The target was the chorismate mutase domain of 4-amino-4-deoxychorismate mutase from Streptomyces pristinaespiralis. The site was a helical surface on which acidic and basic side chains lay among exposed hydrophobic ones.

Target sequence: AAATDPLDALRARLDAADAALLDAVRTRLDICLRIGEYKRLHQVPMMQPHRIAQVHANAARYAADHGIDPAFLRTLYDTIITETCRLEDEWI

The binder was an antibody Fv. Its residues are marked HC for the heavy chain or LC for the light chain and numbered sequentially along each, while residues without a chain label belong to the target.

Starting Fv: VH: QVQLVQSGAEVKKPGASVKVSCKAFGYNFAEQYVHWVRQAPGQGLEWVGWILPEFGGTNYAQKFQGRVTMTRDTSISTAYMELSRLRSDDTAVYYCARQKILTSYLDIWGQGTMVTVSS VL: DIQMTQSPSSVSASVGDRVTIACRASESVSSYLNWYQQRPGKAPQLLIYAASSLYSGVPSRFSGSGSGTDFTLTINSLQPEDFATYYCQQGKRRRWTFGGGTKLEIK

A model of the two together, with the target as the first chain:
Amino acid sequence: AAATDPLDALRARLDAADAALLDAVRTRLDICLRIGEYKRLHQVPMMQPHRIAQVHANAARYAADHGIDPAFLRTLYDTIITETCRLEDEWI
Amino acid sequence: QVQLVQSGAEVKKPGASVKVSCKAFGYNFAEQYVHWVRQAPGQGLEWVGWILPEFGGTNYAQKFQGRVTMTRDTSISTAYMELSRLRSDDTAVYYCARQKILTSYLDIWGQGTMVTVSS
Amino acid sequence: DIQMTQSPSSVSASVGDRVTIACRASESVSSYLNWYQQRPGKAPQLLIYAASSLYSGVPSRFSGSGSGTDFTLTINSLQPEDFATYYCQQGKRRRWTFGGGTKLEIK
């Protein structure tokens, strides 16, 4: 049988990691939209600056713990939060 | 299989109420919107409103405010639409349809329930 | 509420023809515009979402285009099963609205 090429094996692992990442982003967006519907039903303000700050603080701590550039995770979460806010403001 | 199955045809007199059911199969009912859309004979589609079953939050077309009530029973994965003070121009097929929360479209439709309002 | 205007209201065409259907919104809906097909006696079925994305299982002869307020559904090389009524629908605002429909009939 053909032995698995080490590069092909690494690419398969990368594909699995990418799938997990995409699913986590989808799940996060899903949860945030459901939170938005709860806020609308119970008249809770949509803007929660303390929560956003907490999310960034958690990401910074994670970056420090794992040797990831904190600026990278900051940018990643800014992008995700911007999309979440757009969805909450525009159509739910 | 993902599907929506609606209750059977109804015949009502003017002034009565009708309650149509929509049972969901094959997905997490509580987490996705259920919309109601009606179609009078020979006419186009008319949006009535939606419910998000998890919290019971609703949004109705202005035309139906005060006459329509959308509810659900998550224990049996069923959504309901009740329309009161029926008139002859409420005669229509009433569809339920699913919107997955991250989308802006209706991907799964029920088979429709004919509601006829006549004297 | 956003008003959706479809044109034409009906069109006659032959198998193999190319047909174009228009939909106009009273204000921008960005790309939150969907197309549904309804065959006689059947529930509507999603055809195109996000203005131009084909829903799963939809033949490639269907295409959508546009953004903002002006949208087009195109059917290339009509097949017998394509004779139906087509509806556009905006999903931008919380109160959804449908266009009036376009009936596609055999010439």

All the structures and outcomes described here were predicted by computation, and none was checked in an experiment.

In the starting model, HC Glu31 and HC Glu54 formed salt bridges with Arg34 of the target. HC Tyr33 hydrogen-bonded to Glu37, HC Leu52 lay against the same glutamate, and HC Phe55 rested on Tyr38. From CDR-H3, HC Ile101 and HC Leu102 covered Leu29, Asp30, Leu33 and Arg34. The light chain held the target's C-terminal end, with LC Tyr32 at Arg86 and Trp91, LC Lys92 paired with Glu90, and LC Arg94 reaching both Ile92 and Glu37. Each mutant was made from, and compared with, the best design up to that point, called the parent.

## Mutant 1: LC R95I

LC R95I left the modelled interface about as good as before. Neither arginine nor isoleucine made a lasting contact with the target from this CDR-L3 position, which probably explains why losing a charge mattered so little. The hydrogen bond from LC Tyr32 to Arg86 disappeared at no evident cost. The parent was kept.

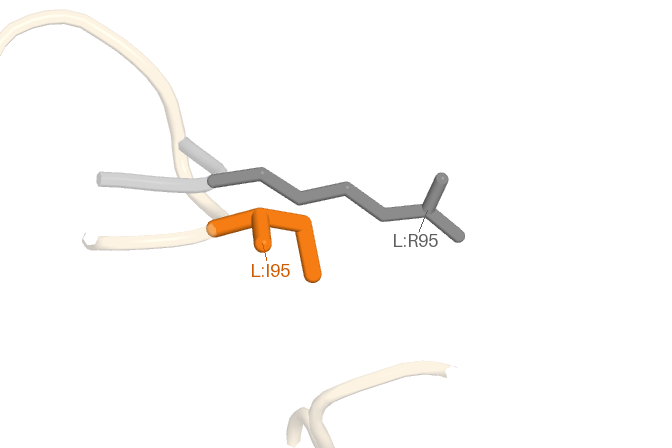
LC R95I is shown with the old side chain in gray and the new one in orange, with no target residue (blue in the close-ups) near enough to draw. Only one of the repeated predictions is pictured each time, with dashes for its possible hydrogen bonds; the text follows the consensus of the predictions, so the two can differ.

## Mutant 2: LC R94T

The predicted effect of LC R94T was probably negative. This CDR-L3 arginine had formed a salt bridge with Glu37, hydrogen-bonded to the Ile92 backbone, and lain against Ile92 and the like-charged Arg40. The mutant could not be placed reliably on the target, so its contacts are unknown, but a short, neutral threonine would presumably lack both the reach and the charge for that job. The arginine stayed.

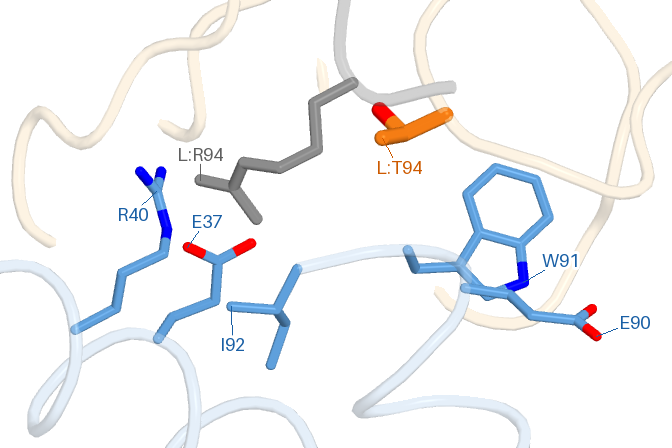
LC R94T is shown with target residues Glu37, Arg40, Glu90, Trp91 and Ile92.

## Mutant 3: LC G91M

With LC G91M, the predicted effect was neutral. The glycine in CDR-L3 had only grazed Trp91, and methionine did little more than brush Glu90. Around it, HC Tyr33 traded packing against Glu37 for Trp91, HC Ile101 also met Trp91, and LC Arg94 hydrogen-bonded to that residue's backbone. The extra bulk seemed to be accommodated without net benefit, and the mutation was not carried forward.

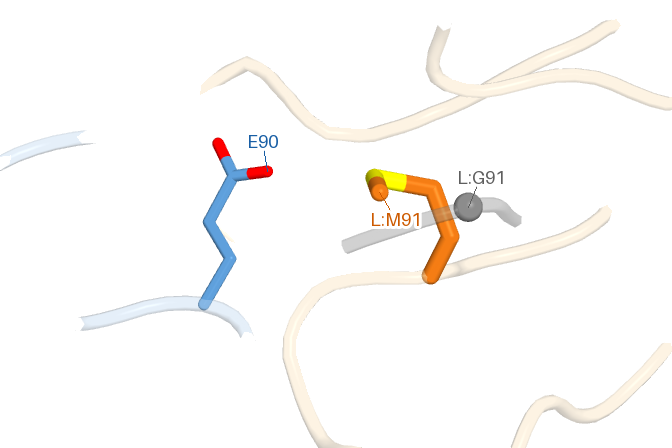
LC G91M is shown beside target Glu90.

## Mutant 4: LC R94Y

The LC R94Y mutant was expected to be a weaker binder than the parent. No dependable binding mode emerged to show what became of the links to Glu37 and Ile92. Tyrosine is much larger than threonine and can still donate a hydrogen bond, so the two results suggested that the position relied on arginine's charge or flexible reach. The parent was unchanged.

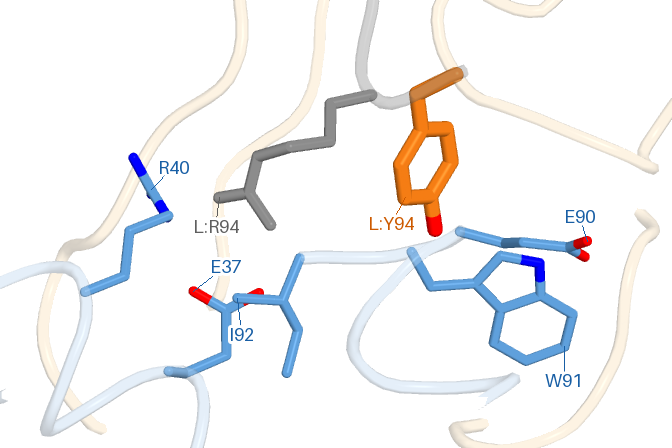
LC R94Y appears with Glu37, Arg40, Glu90, Trp91 and Ile92 of the target.

## Mutant 5: HC I101L

The modelled interface deteriorated with HC I101L. Isoleucine at this CDR-H3 position had nestled against Leu33 and Arg34, whereas the leucine complex was too uncertain to interpret. The two side chains have the same size and differ in where they branch, so the position appeared sensitive to shape. The mutation was dropped.

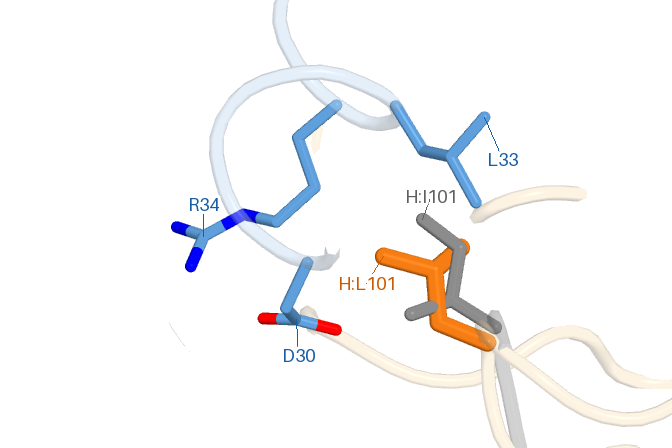
HC I101L is shown with target Asp30, Leu33 and Arg34.

## Mutant 6: HC Q99M

HC Q99M had a negative predicted effect and was set aside. The glutamine, near the base of CDR-H3, had made only glancing contact with Trp91, yet the methionine mutant had no well-defined placement. So slight a contact does not explain the loss. One possibility is that a polar side chain here helped to support the loop.

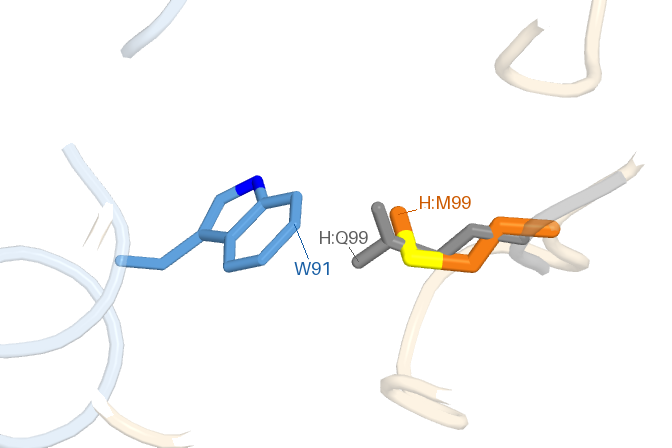
HC Q99M is shown near target Trp91.

## Mutant 7: HC G57R

With HC G57R, the modelled interface improved. Glycine in CDR-H2 had scarcely reached Leu41, but arginine lay along Glu37, Arg40 and Leu41 and formed a salt bridge with Glu37. It also came close to the positive charge of Arg40, from which LC Arg94 withdrew. The added packing and ion pair apparently outweighed any repulsion, and this mutant became the parent.

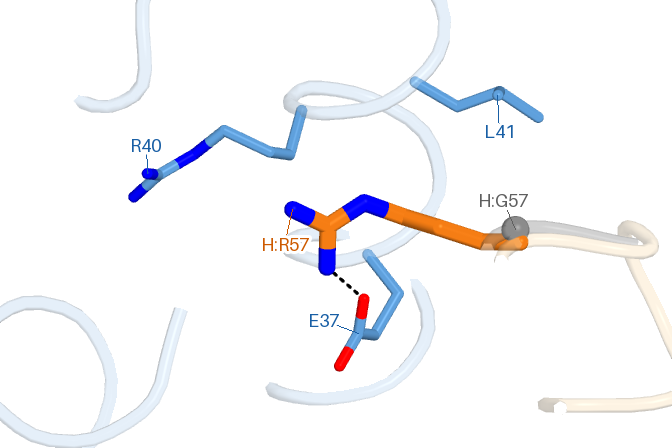
HC G57R is shown with target Glu37, Arg40 and Leu41.

## Mutant 8: HC R57W

HC R57W was expected to give a far weaker binder. It removed the arginine that had just paired with Glu37, and no convincing complex was obtained. Tryptophan offers plenty of surface, but it is rigid and cannot form a salt bridge, so the earlier gain was probably more than a matter of filling space. HC Arg57 was retained.

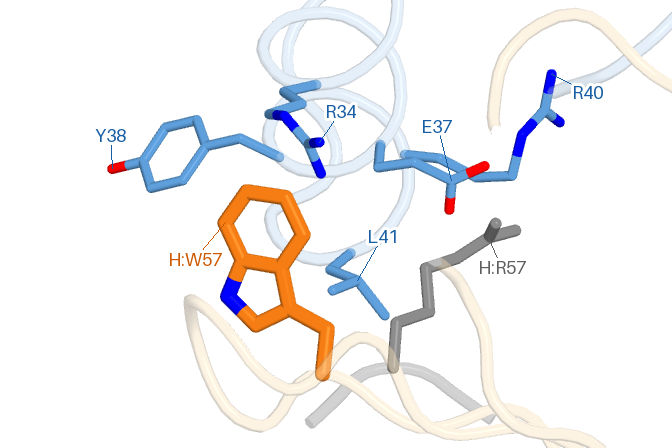
HC R57W appears among target residues Arg34, Glu37, Tyr38, Arg40 and Leu41.

## Mutant 9: HC I101Y and LC K92R

HC I101Y and LC K92R together had a positive predicted effect. HC Tyr101 kept the isoleucine's packing against Asp30, Leu33 and Arg34, and added hydrogen bonds to Glu37 and to the backbone of Leu33 and Arg34. In CDR-L3, LC Lys92 had by now been only marginally in touch with Glu90, whereas LC Arg92 packed against it and formed a salt bridge.

Among the surrounding changes, HC Phe55 shifted from Tyr38 to Arg34, and LC Arg94 gained a main-chain hydrogen bond with Glu90. Both mutations made plausible new contacts, so the gain could not be assigned to either alone. Both were carried forward.

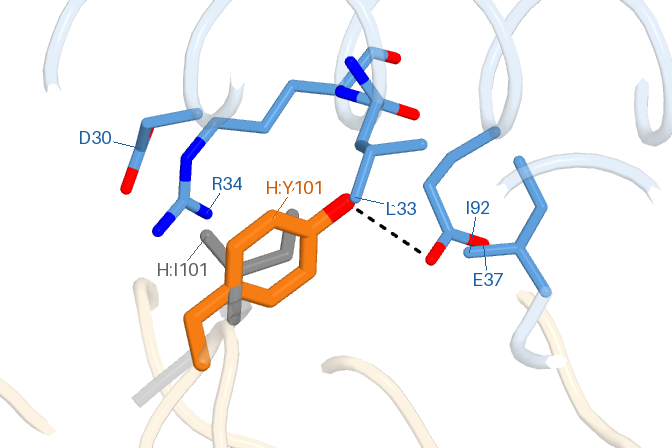
HC I101Y is shown with target Asp30, Leu33, Arg34, Glu37 and Ile92.

## Mutant 10: HC Y101L

After HC Y101L, the modelled interface deteriorated. Leucine still covered Asp30, Leu33 and Arg34, but the tyrosine's hydrogen bonds to Glu37 and the helix backbone were gone. Several contacts of the starting design returned, including the salt bridge from HC Glu31 to Arg34, without making up the difference. Nonpolar packing alone seemed insufficient to match tyrosine, which stayed.

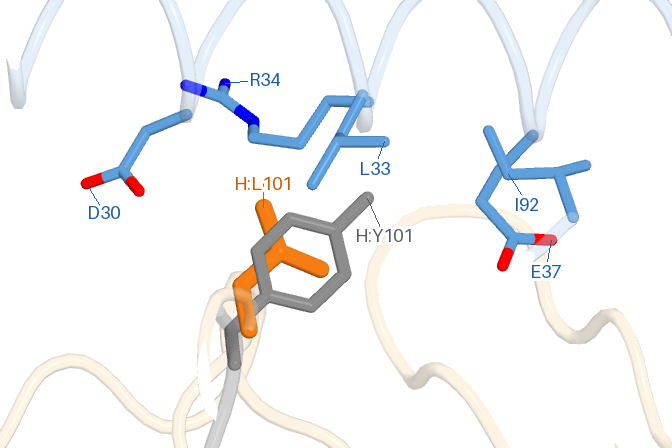
HC Y101L is shown with Asp30, Leu33, Arg34, Glu37 and Ile92 of the target.

## Mutant 11: HC Y33L and LC R92K

The predicted effect of HC Y33L with LC R92K was strongly negative. The first mutation removed the CDR-H1 hydroxyl that had bonded to Glu37, and the second restored lysine where arginine had paired with Glu90. The resulting geometry was too doubtful to read. Because lysine preserves the charge, the lost tyrosine is a tempting explanation, but neither mutation was tested alone. Both were discarded.

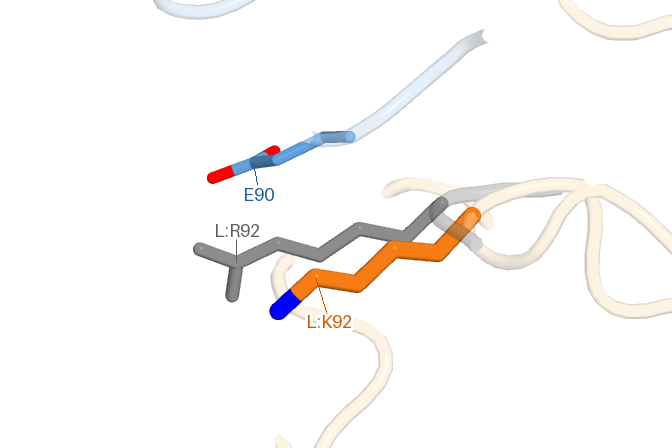
LC R92K is shown beside target Glu90.

## Mutant 12: LC W96L

LC W96L slightly improved the modelled interface. Neither side chain at this CDR-L3 position engaged the target consistently, so the effect was presumably indirect, perhaps through a smaller residue letting neighbouring loops settle differently. HC Tyr101 gained packing against Glu37, HC Leu102 exchanged Leu33 for Arg26, HC Ser104 left Trp91, and LC Arg94 was no longer near the like charge of Arg40. None of these shifts clearly accounted for the small gain. The mutant became the parent.

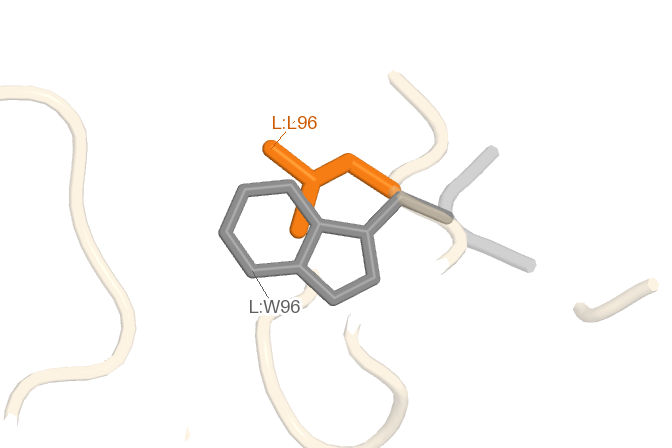
LC W96L is shown with no target residue close enough to include.

## Mutant 13: HC R57H and LC R93H

The mutant carrying HC R57H and LC R93H was expected to be a much weaker binder. HC His57 still touched Glu37 and hydrogen-bonded to it, but lost the arginine's salt bridge, its packing against Arg40 and its bond to the Ile92 backbone. In CDR-L3, LC Arg93 had rested on Glu90, while LC His93 found no regular partner.

LC Arg94 picked up a salt bridge with Glu37, which did not compensate. Shorter, mostly neutral histidines probably suited these glutamates poorly, although the share of each mutation is unknown. The parent kept both arginines.

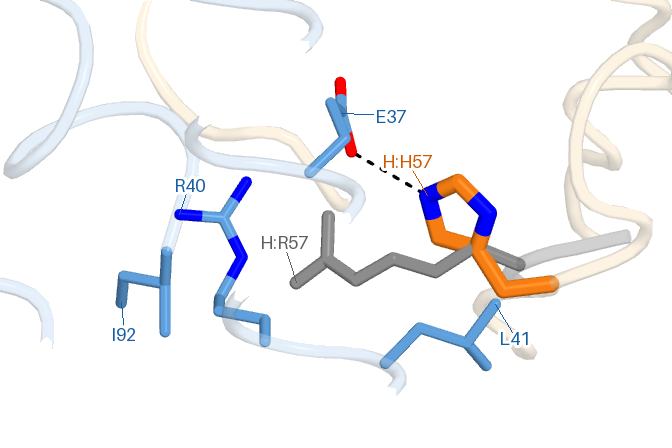
HC R57H is shown with target Glu37, Arg40, Leu41 and Ile92.

## Mutant 14: HC Y101V and HC L102R

With HC Y101V and HC L102R, the modelled interface deteriorated sharply. The Fv could no longer be positioned with any certainty, leaving only the old contacts as a guide. Valine could not supply the tyrosine's hydrogen bonds, and arginine put a charge where leucine had lain against Arg26, Leu29 and Asp30. It might have paired with Asp30, but it also risked repulsion from Arg26 and a poor match to Leu29. Either mutation or both could have been responsible, and neither was kept.

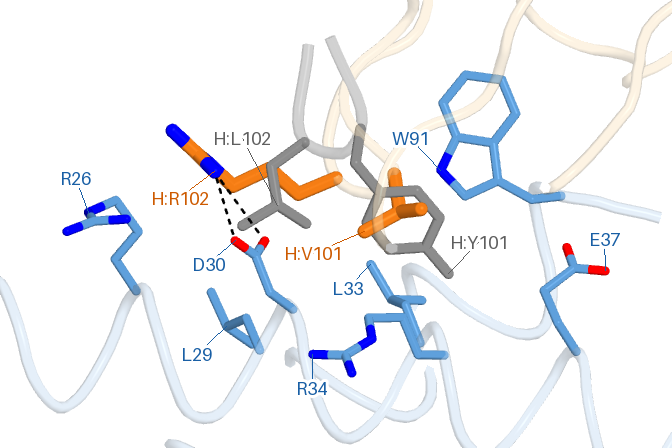
HC Y101V and HC L102R are shown with target Arg26, Leu29, Asp30, Leu33, Arg34, Glu37 and Trp91.

## Mutant 15: HC Q99K

For HC Q99K, the predicted effect was positive. Neither the parent's glutamine nor the new lysine held a persistent contact with the target, so direct interactions did not explain it. Elsewhere, HC Leu102 regained Leu33, HC Ser104 returned to Trp91, LC Arg94 approached Arg40 again, and HC Arg57 lost its bond to the Ile92 backbone.

Methionine, of similar length, had been unfavourable here in an earlier parent. Lysine's charged tip may therefore have mattered, by shaping CDR-H3 or by attracting the site's acidic residues from a distance. The mutation was carried forward.

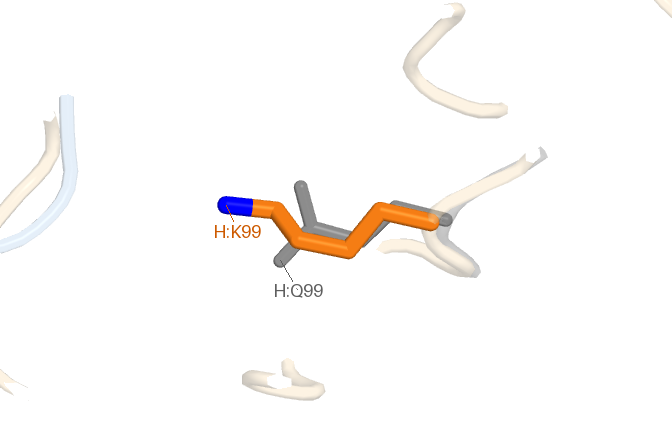
HC Q99K is shown without target residues, none being near enough to draw.

## Mutant 16: LC R93Y

LC R93Y was expected to bind about as well as the parent. The arginine's salt bridge with Glu90 gave way to tyrosine packing against the same residue. HC Arg57 also lost its packing against Glu37, and the LC Gly91 backbone its hydrogen bond to Trp91. A charge at this position thus appeared dispensable, at least when the replacement still reached Glu90. With no gain, the parent was retained.

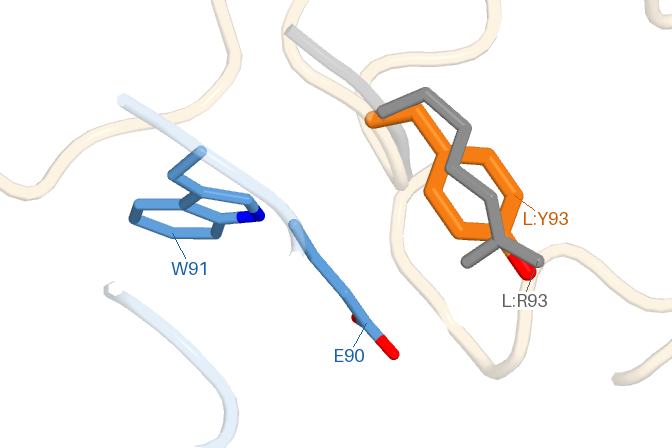
LC R93Y is shown with target Glu90 and Trp91.

## Mutant 17: HC Y101F

HC Y101F had a negative predicted effect. Phenylalanine preserved the packing against Asp30, Leu33, Arg34 and Glu37 and even reached Trp91, but lost the hydrogen bonds to Glu37 and the helix backbone. HC Tyr33 also lost its bond to Glu37, and HC Leu102 moved from Leu29 and Leu33 to Trp91. New polar contacts from LC Arg94 did not offset this. Since only a hydroxyl had been removed, that group probably helped to hold the heavy-chain loops in register on the helix. Tyrosine was kept.

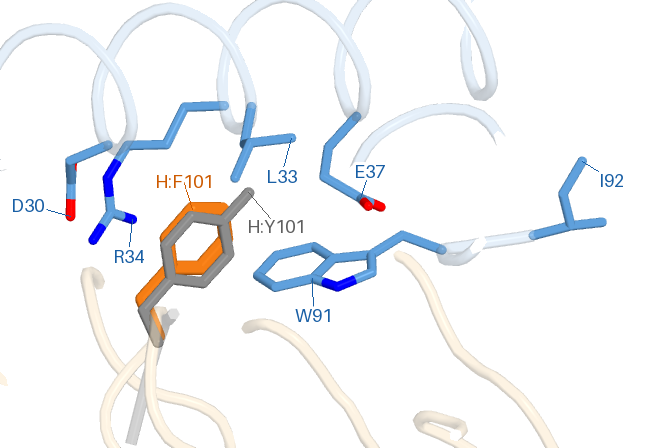
HC Y101F is shown with target Asp30, Leu33, Arg34, Glu37, Trp91 and Ile92.

## The resulting design and the target's preferences

The best design was mutant 15, which carried HC G57R, HC Q99K, HC I101Y, LC K92R and LC W96L. It was expected to be a far stronger binder than the starting Fv, although its interface was predicted with only moderate confidence.

Final Fv: VH: QVQLVQSGAEVKKPGASVKVSCKAFGYNFAEQYVHWVRQAPGQGLEWVGWILPEFGRTNYAQKFQGRVTMTRDTSISTAYMELSRLRSDDTAVYYCARKKYLTSYLDIWGQGTMVTVSS VL: DIQMTQSPSSVSASVGDRVTIACRASESVSSYLNWYQQRPGKAPQLLIYAASSLYSGVPSRFSGSGSGTDFTLTINSLQPEDFATYYCQQGRRRRLTFGGGTKLEIK

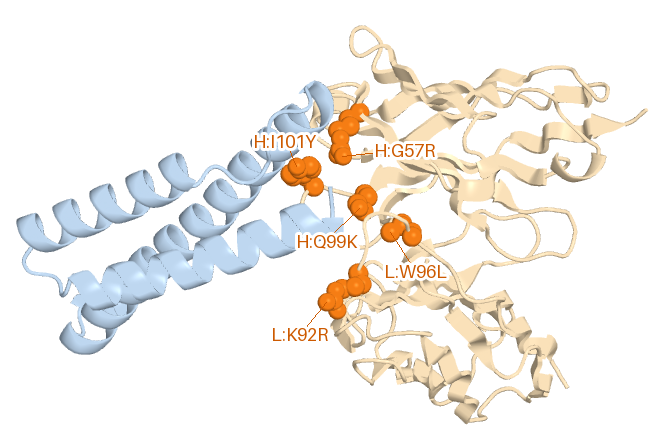
The whole final complex is shown with the target in pale blue, the binder in pale orange and the side chains that differ from the start as orange spheres.

On the helix running from Leu29 to Arg40, the predictions favored hydrophobic packing combined with polar partners for Glu37. The clearest preferences were tyrosine at HC 101, with its ring on the helix and its hydroxyl available for hydrogen bonds, and arginine at HC 57, long enough to pack and form a salt bridge. HC Tyr33 at Glu37, HC Glu54 at Arg34 and HC Leu102 over Leu29 and Leu33 filled out this side, though none was mutated on its own.

At the target's C-terminal end, the predictions favored arginine at LC 94, which finally lay along Glu90, Trp91 and Ile92 and hydrogen-bonded to the backbone there. LC Tyr32 covered Arg86 and Trp91, and arginines at LC 92 and LC 93 paired with Glu90, although tyrosine served about equally at LC 93. Away from direct contact, lysine was preferred at HC 99 and leucine slightly preferred at LC 96, while LC 91 and LC 95 tolerated the replacements tried.

The predictions argued against purely nonpolar substitutes for HC Tyr101, against methionine at HC 99, and against exchanging HC Arg57 or LC Arg94 for short or aromatic neutral residues. Both arginines were favored despite lying near Arg40, so a nearby like charge was not in itself a reason to remove them.